The target is holo-[acyl-carrier-protein] synthase.

Target sequence: MIVAVGHDLIEIARIRRMLEREGVRAERLFTATELAYAGRYRDPAPSLAARFAAKEAFQKVWLRPHGWRDVWVERERTPDGPFPYAAPMLGFAPAIAGEMHERGWVAHLTLTHTREHASAVVILEHLEQRAAP

Starting minibinder sequence: DEEEARELYFKLIEHFLENGDDSVVGLRFFPSPSGSSDTTFELMDEDGNVYEKSEEEVREILQ

In silico complex, binder last:
């Protein structure tokens, strides 16, 4: 059963300008995993904008306050598969992961970007198996 | 309006990132629960405390 759907769309240039401002540290918004993945590209802004959109999309479905680095995008390496990386997934800080487990919820993520915009969709799903009465 | 609130939200993010206030670790904005156009902002600190701000309070922070 789908619990909620969140979507966010953001201009890549907005993220680029924000990160280029003097005194701004990207690690305030992004985890080391996210920064390492984006840093593989000559221009990391599209990848970081997509990851920011993922965090924003999650905020729209998760009612509890949390920090920017409490939700992140992971891409597992798949050296033996047809693609170098698996589909993107959300990772969560322990408090969020624990509550999702207690509720029987899973999160699904998809990302995309053009030259100018990045977008993310997050779907919270309740697995049909419930806690027994 | 929602576009204005989103612009204010990004200015607020930039404010905390630039000014070295590492205590703020999360922000979000939320449409008014009463159905009015007023936006509520939530700031979260590193201890997990949440502070609600109105648009007026946010504009004051940004001045």
């Amino acid at each position: 059963m789908i619990v909620a759907v969140g979507h966010d769309l953001i201009e890549i240039a907005r993220i680029r300008r924000m990160l280029e401002r003097e005194g701004v540290r990207a690690e305030r918004l992004f985890t080391a995993t996210e920064l390492a993945y984006a840093g593989r590209y000559r221009d990391p802004a599209p990848s970081l904008a997509a990851r920011f959109a993922a965090k924003e999309a999650f905020q729209k479905v998760w009612l509890r306050p949390h920090g920017w680095r409490d939700v992140w995008v992971e891409r597992e390496r798949t050296p033996d598969g047809p693609f170098p990386y698996a589909a993107p997934m959300l990772g969560f800080a322990p408090a969020i992961a624990g509550e999702m487990h207690e509720r029987g919820w899973v999160a699904h993520l998809t990302l995309t970007h053009t030259r100018e915009h990045a977008s993310a969709v997050v779907i919270l799903e309740h697995l049909e198996q419930r806690a027994a009465p | 309006d929602e576009e204005e609130a989103r612009e204010l939200y990004f200015k607020l993010i930039e404010h905390f990132l630039e000014n070295g206030d590492d205590s703020v670790v999360g922000l979000r904005f939320f449409p008014s629960p009463s159905g009015s156009s007023d936006t509520t902002f939530e700031l979260m600190d590193e201890d997990g405390n949440v502070y609600e701000k109105s648009e007026e309070e946010v504009r004051e922070i940004l001045q």

Nothing here comes from a binding measurement; every structure and outcome is predicted.

What does D21→E/R28→A do to the starting binder? Predicted affinity decreases. The binder's loop position 21 loses its backbone hydrogen bond to target R28, and A28, though it rests against target Q59, cannot replace arginine's hydrogen bonds to the backbone of target W62 and L63. Either loss could be responsible.

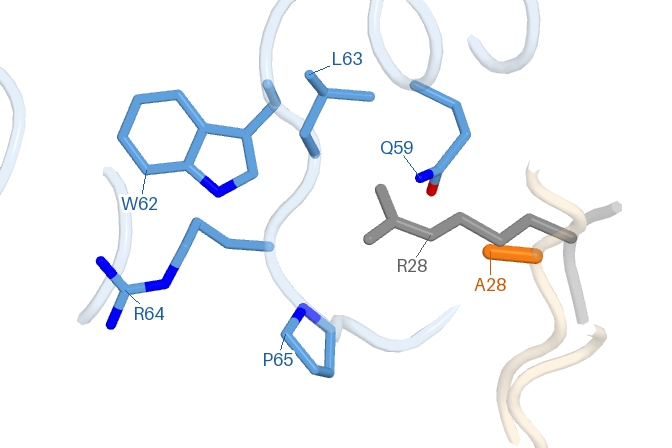
R28→A beside target Q59 and W62 to P65, with the old side chain gray, the new one orange and target residues blue. Dashes in these pictures mark polar contacts in a single prediction; the discussion ignores those that don't recur across predictions.

How does E7→K/I13→L/L27→Y fare? It scores far below the start, with no reliable placement on the target. Lysine puts a positive charge where binder E7 pairs with target R14, while the other substitutions reshape two side chains touching target W68. Repulsion and crowding are both plausible.

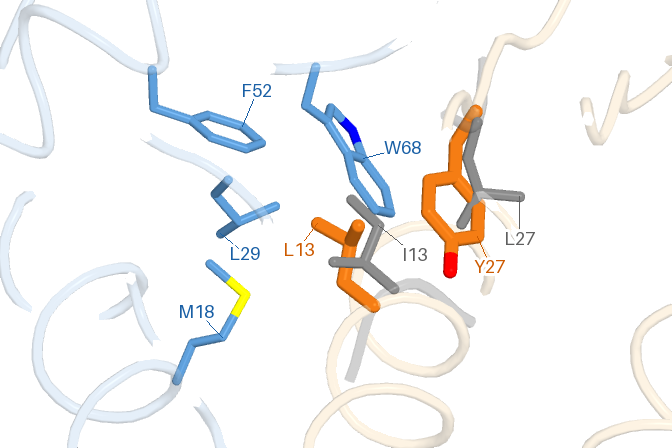
L27→Y and I13→L, overlaid on the earlier pose, near target M18, L29, F52 and W68.

What follows from E14→D/L27→S/R28→K? Computed binding goes down sharply, and the pose is uncertain. All three side chains shorten, which may withdraw binder position 14 from target M18 and R21, position 27 from target W68, and position 28 from the target backbone.

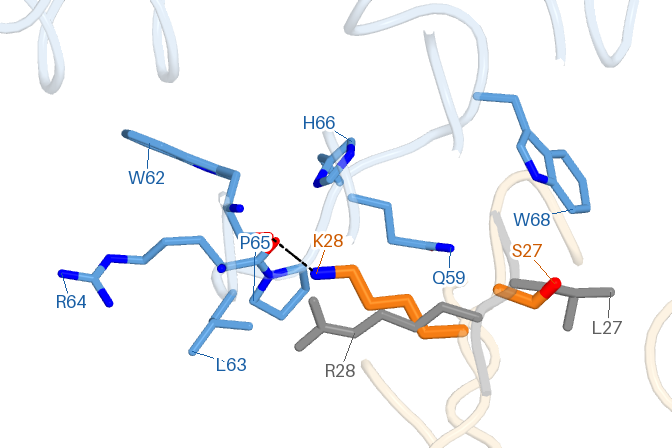
R28→K and L27→S with target Q59, W62 to H66, and W68.

And F10→I/E18→D/R28→E? Predicted binding is much weaker, without a dependable pose. In the start, binder F10 lies against target I10, R14 and F52, and binder E18 pairs with target R21. Smaller residues may loosen both contacts, and glutamate cannot donate the hydrogen bonds that binder R28 supplies.

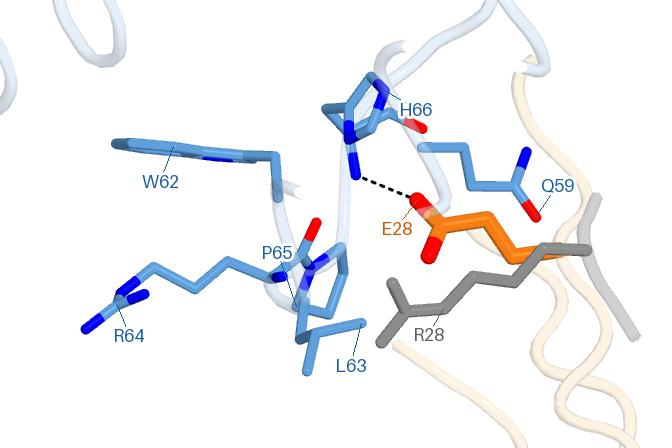
R28→E beside target Q59 and W62 to H66.

What is the effect of F16→I/E42→Q? Predicted affinity increases, and this mutant becomes the running best. The contacts do not explain why: binder position 16 goes from a backbone hydrogen bond with target R28 to a marginal contact, while position 42 only grazes target P65 before and after.

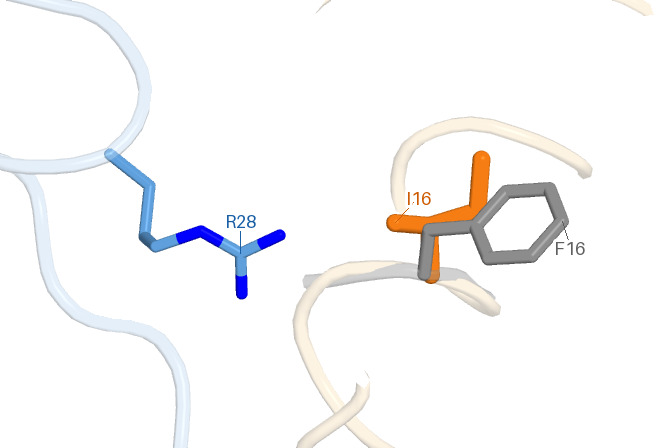
F16→I next to target R28.

How does adding D22→Q/R28→W/V50→Y compare? The mutant scores far below the running best. Neutral Q22 trades the binder's salt bridges with target R25 and R28 for a hydrogen bond to the latter. Binder W28 lies along target Q59, L63 and P65 without arginine's hydrogen bonds, while Y50 keeps valine's contact with target P65. The lost polar interactions are a likely cost.

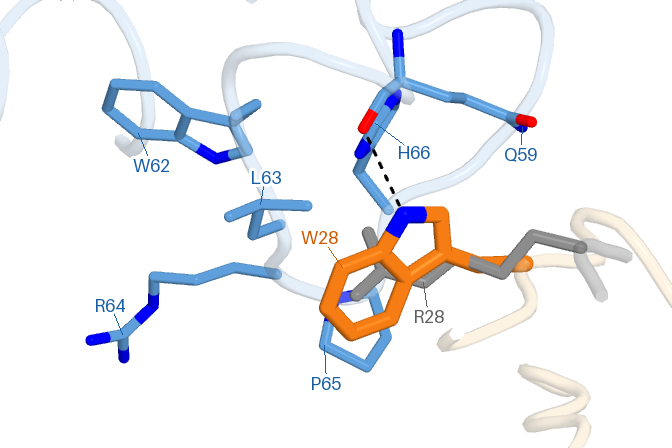
R28→W alongside target Q59 and W62 to H66.

What happens with F10→M/F29→Y/M44→V? Computed binding goes up, and all three substitutions are carried forward. On the binder's helix, M10 still meets target I10, R14 and F52, though it leaves M18. Binder V44 keeps contact with target P65 and H66, and position 29 has no stable contact either way. Elsewhere, binder I13 reaches target F52 and binder E14 pairs with target R14. Flexible methionine may let the helix settle better, but its contribution is not isolated.

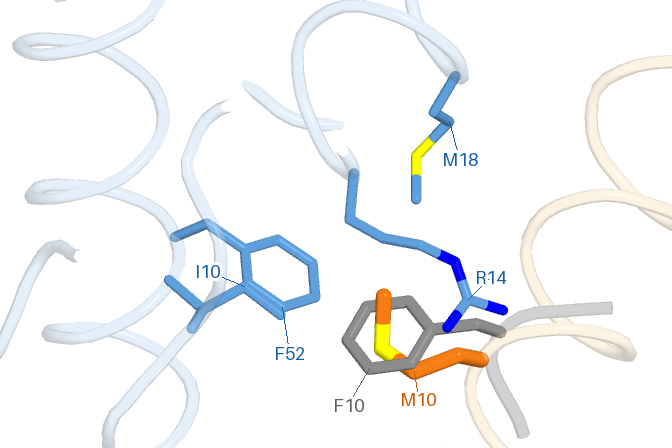
F10→M among target I10, R14, M18 and F52.

Where does M10→Y/L17→E lead? Predicted affinity decreases steeply, and no trustworthy pose emerges. Binder L17 normally nestles among target M18, V24, R28 and L29, a largely nonpolar patch where burying a carboxylate is probably costly. Tyrosine may also be too large for position 10.

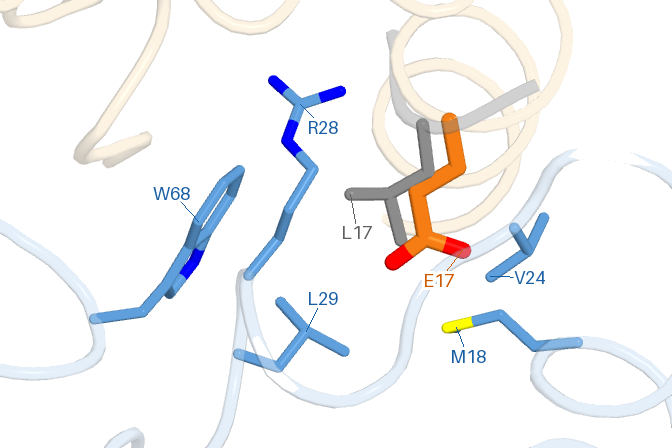
L17→E, overlaid on the earlier pose, among target M18, V24, R28, L29 and W68.

What about R6→Y/Y9→R/L27→A? Predicted binding is weaker. Binder Y6 keeps the hydrogen bond to target L9's backbone and touches target I10, but loses the salt bridge to target D8. Binder R9 forms a salt bridge with target E56 in place of tyrosine's hydrogen bonds to E56 and Q59. Binder A27 still touches target W68 but loses its backbone bond to target Q59. The gains apparently fail to cover the losses.

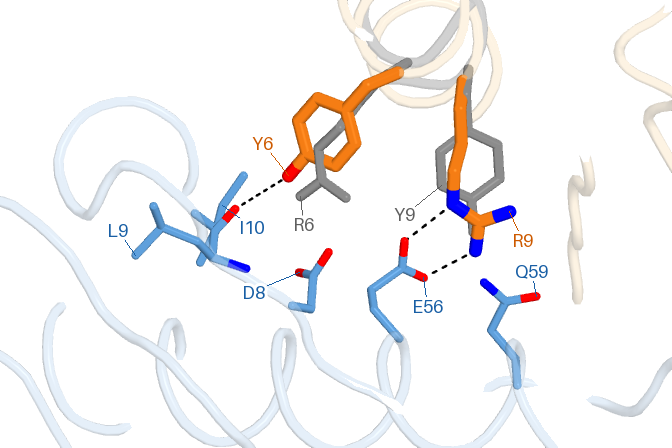
R6→Y and Y9→R with target D8, L9, I10, E56 and Q59.

How does the binder respond to E7→L/K11→E/D22→E? Computed binding is essentially unchanged, so the running best stays. The binder's salt bridges from position 7 to target R14 and from position 22 to target R25 and R28 fade, while position 11 remains peripheral. Those bridges may be dispensable, or new contacts from binder R28 to target Q59 and R64 may compensate.

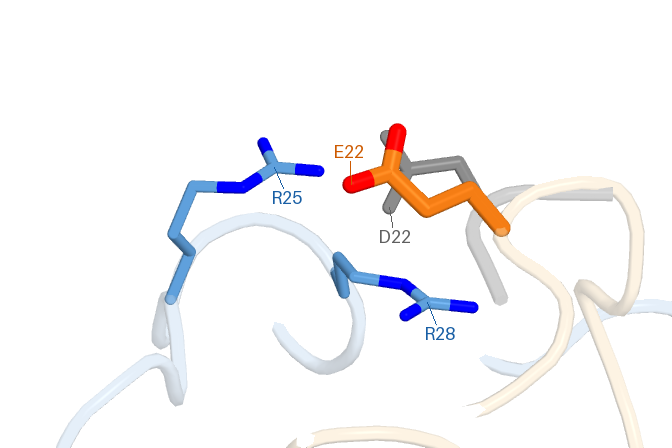
D22→E near target R25 and R28.

What does R6→L/L27→R/V50→L bring? It scores far below the running best and cannot be placed reliably. Leucine cannot reproduce binder R6's salt bridge to target D8, and position 27 brings a long, charged side chain to a nonpolar contact with target W68. Either could matter, as could the larger residue facing target P65.

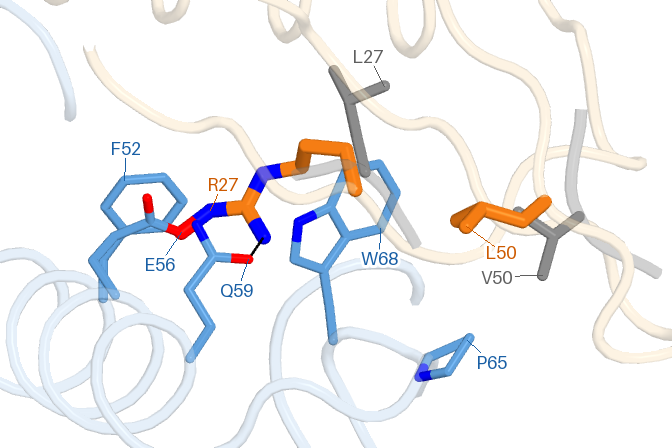
L27→R and V50→L with target F52, E56, Q59, P65 and W68.

How does L17→V/L27→D/R28→F turn out? Computed binding goes down. The binder's shorter V17 retains target V24 and L29 but no longer reaches target M18 or R28. Binder F28 touches target Q59 without arginine's hydrogen bonds, and binder I13 leaves target W68. That tryptophan gains a hydrogen bond with binder D27 and contact with binder I16, seemingly too little to compensate.

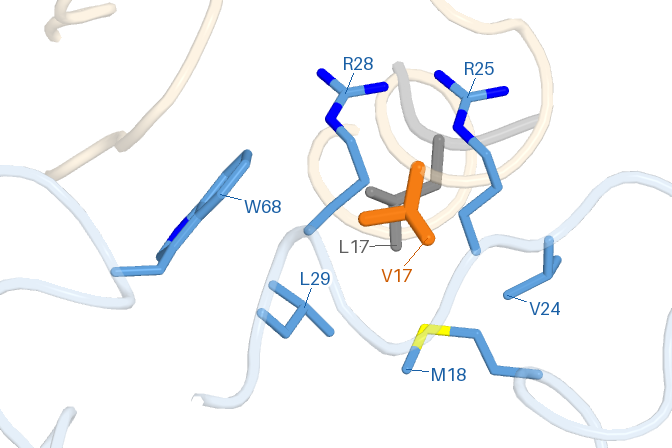
L17→V among target M18, V24, R25, R28, L29 and W68.

What comes of G26→I/V44→Y? Predicted affinity decreases greatly. Binder I26 now presses on target Q59 and H66, while binder Y44 keeps target P65 but loses H66. Farther away, binder I13 leaves target F52, and binder I16 loses a backbone hydrogen bond it makes to target R28 in the running best. Added bulk on the strands may shift the whole binder.

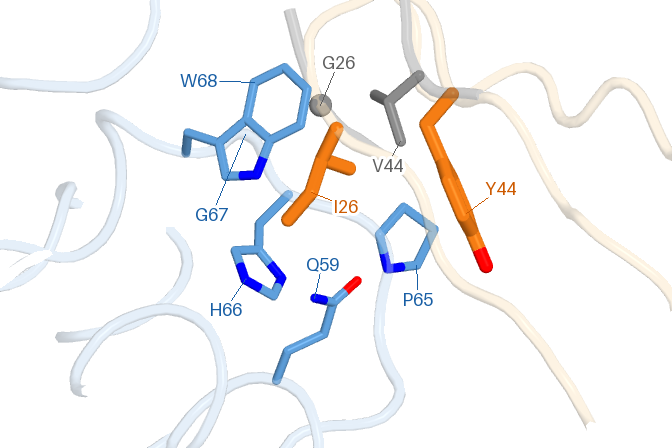
G26→I and V44→Y beside target Q59 and P65 to W68.

And K11→R/V25→S/E52→N? This mutant scores above the running best and replaces it. The contacts offer no clear reason. Binder S25 keeps the backbone-to-backbone hydrogen bond with target W68, position 11 still only brushes target R14, and position 52 makes no lasting contact. Binder R28 even loses its bond to target W62.

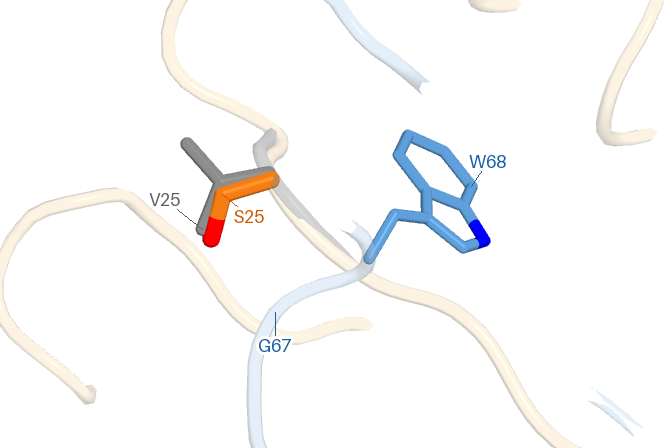
V25→S next to target G67 and W68.

What does D22→P/L43→A do? Predicted affinity holds about level, and neither substitution is kept. Proline removes the binder's salt bridges to target R25 and R28, while position 43 has no stable contact before or after. Binder E18 gains packing against target R21, and binder R28 gains contacts with target Q59 and W62, possibly offsetting the loss.

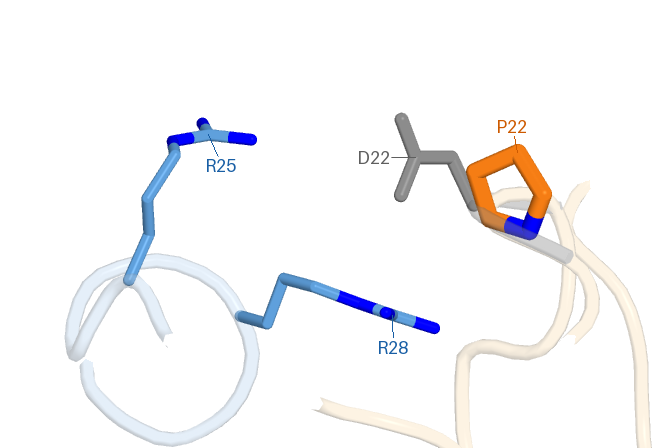
D22→P near target R25 and R28.

How does I13→L/V24→I compare? It scores about the same as the running best, which stands. Binder L13 adds target M18 to its contacts with F52 and W68, and binder I24 keeps the backbone bond to target R28. Other gains and losses may cancel: binder L17 reaches target W68 and binder R28 regains target W62, but binder L27 loses its bond to target Q59.

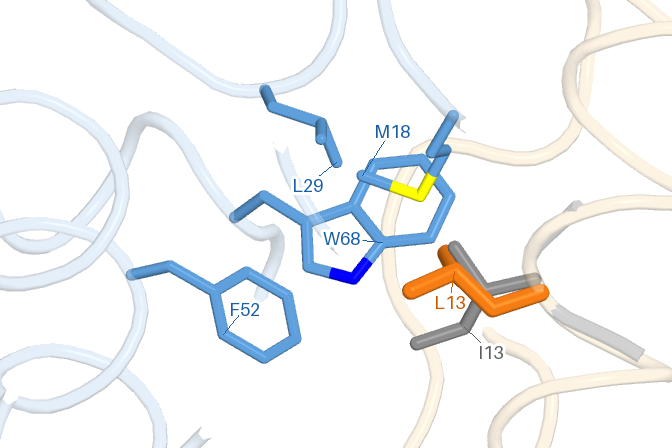
I13→L among target M18, L29, F52 and W68.

What is the result of I16→A/E18→V/D22→E? Predicted binding is far weaker, and the pose is unresolved. Valine cannot keep binder E18's salt bridge to target R21, and alanine may give less support where the binder's backbone meets target R28. D22→E appears earlier in a neutral mutant, which casts more suspicion on the other two substitutions.

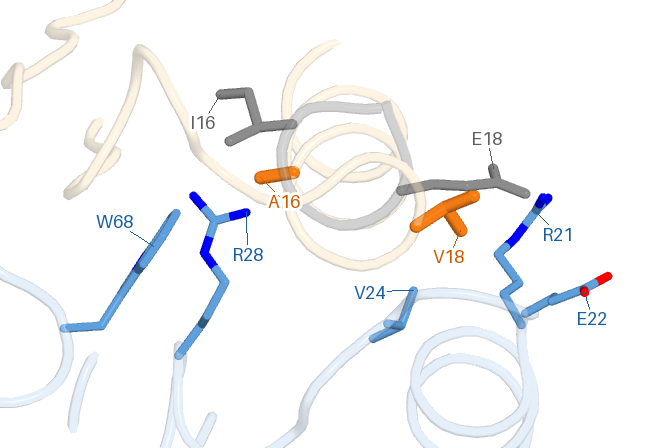
E18→V and I16→A, overlaid on the earlier pose, near target R21, E22, V24, R28 and W68.

What happens with I13→M/E18→D/G26→D? Computed binding goes down a long way. Binder M13 adds target M18, D18 keeps the bridge to target R21 and bonds to target G23's backbone, and D26 engages target Q59 and H66, while binder V50 leaves target P65. The contacts hardly explain so large a drop, though confining a charged side chain where glycine sat may be costly.

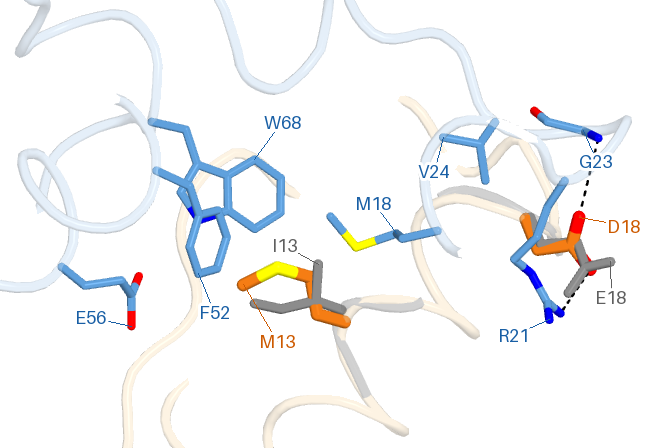
I13→M and E18→D with target M18, R21, G23, F52 and W68.

The best design overall combines F16→I/E42→Q, F10→M/F29→Y/M44→V and K11→R/V25→S/E52→N, and its predicted binding is far stronger than the start's.

Final sequence: DEEEARELYMRLIEHILENGDDSVSGLRYFPSPSGSSDTTFQLVDEDGNVYNKSEEEVREILQ

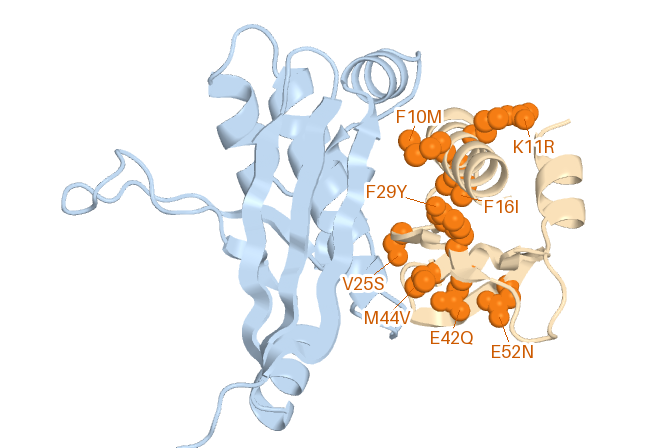
The final complex, with the target pale blue, the binder pale orange and side chains that differ from the start as orange spheres.

The predictions favor a binder helix with a nonpolar center: methionine at 10 against target I10 and F52, isoleucine or leucine at 13 against target F52 and W68, and leucine at 17 against target M18, V24 and L29. Polar contacts surround it, with binder R6 meeting target D8, binder Y9 meeting target E56 and Q59, and binder E14 and E18 meeting target R14 and R21. The salt bridges from binder positions 7 and 22 appear more negotiable.

On the binder's strands, the predictions favor a backbone bond from position 25 to target W68, glycine at 26, leucine at 27 against that same tryptophan, and arginine at 28 to bond with the target backbone around L63. Compact valines at 44 and 50 suit target P65. They disfavor charge at binder position 17 and replacement of binder R6, G26, L27 or R28. Every mutant with such a change scores below its running best, although each also carries other substitutions, so the individual blame remains an inference.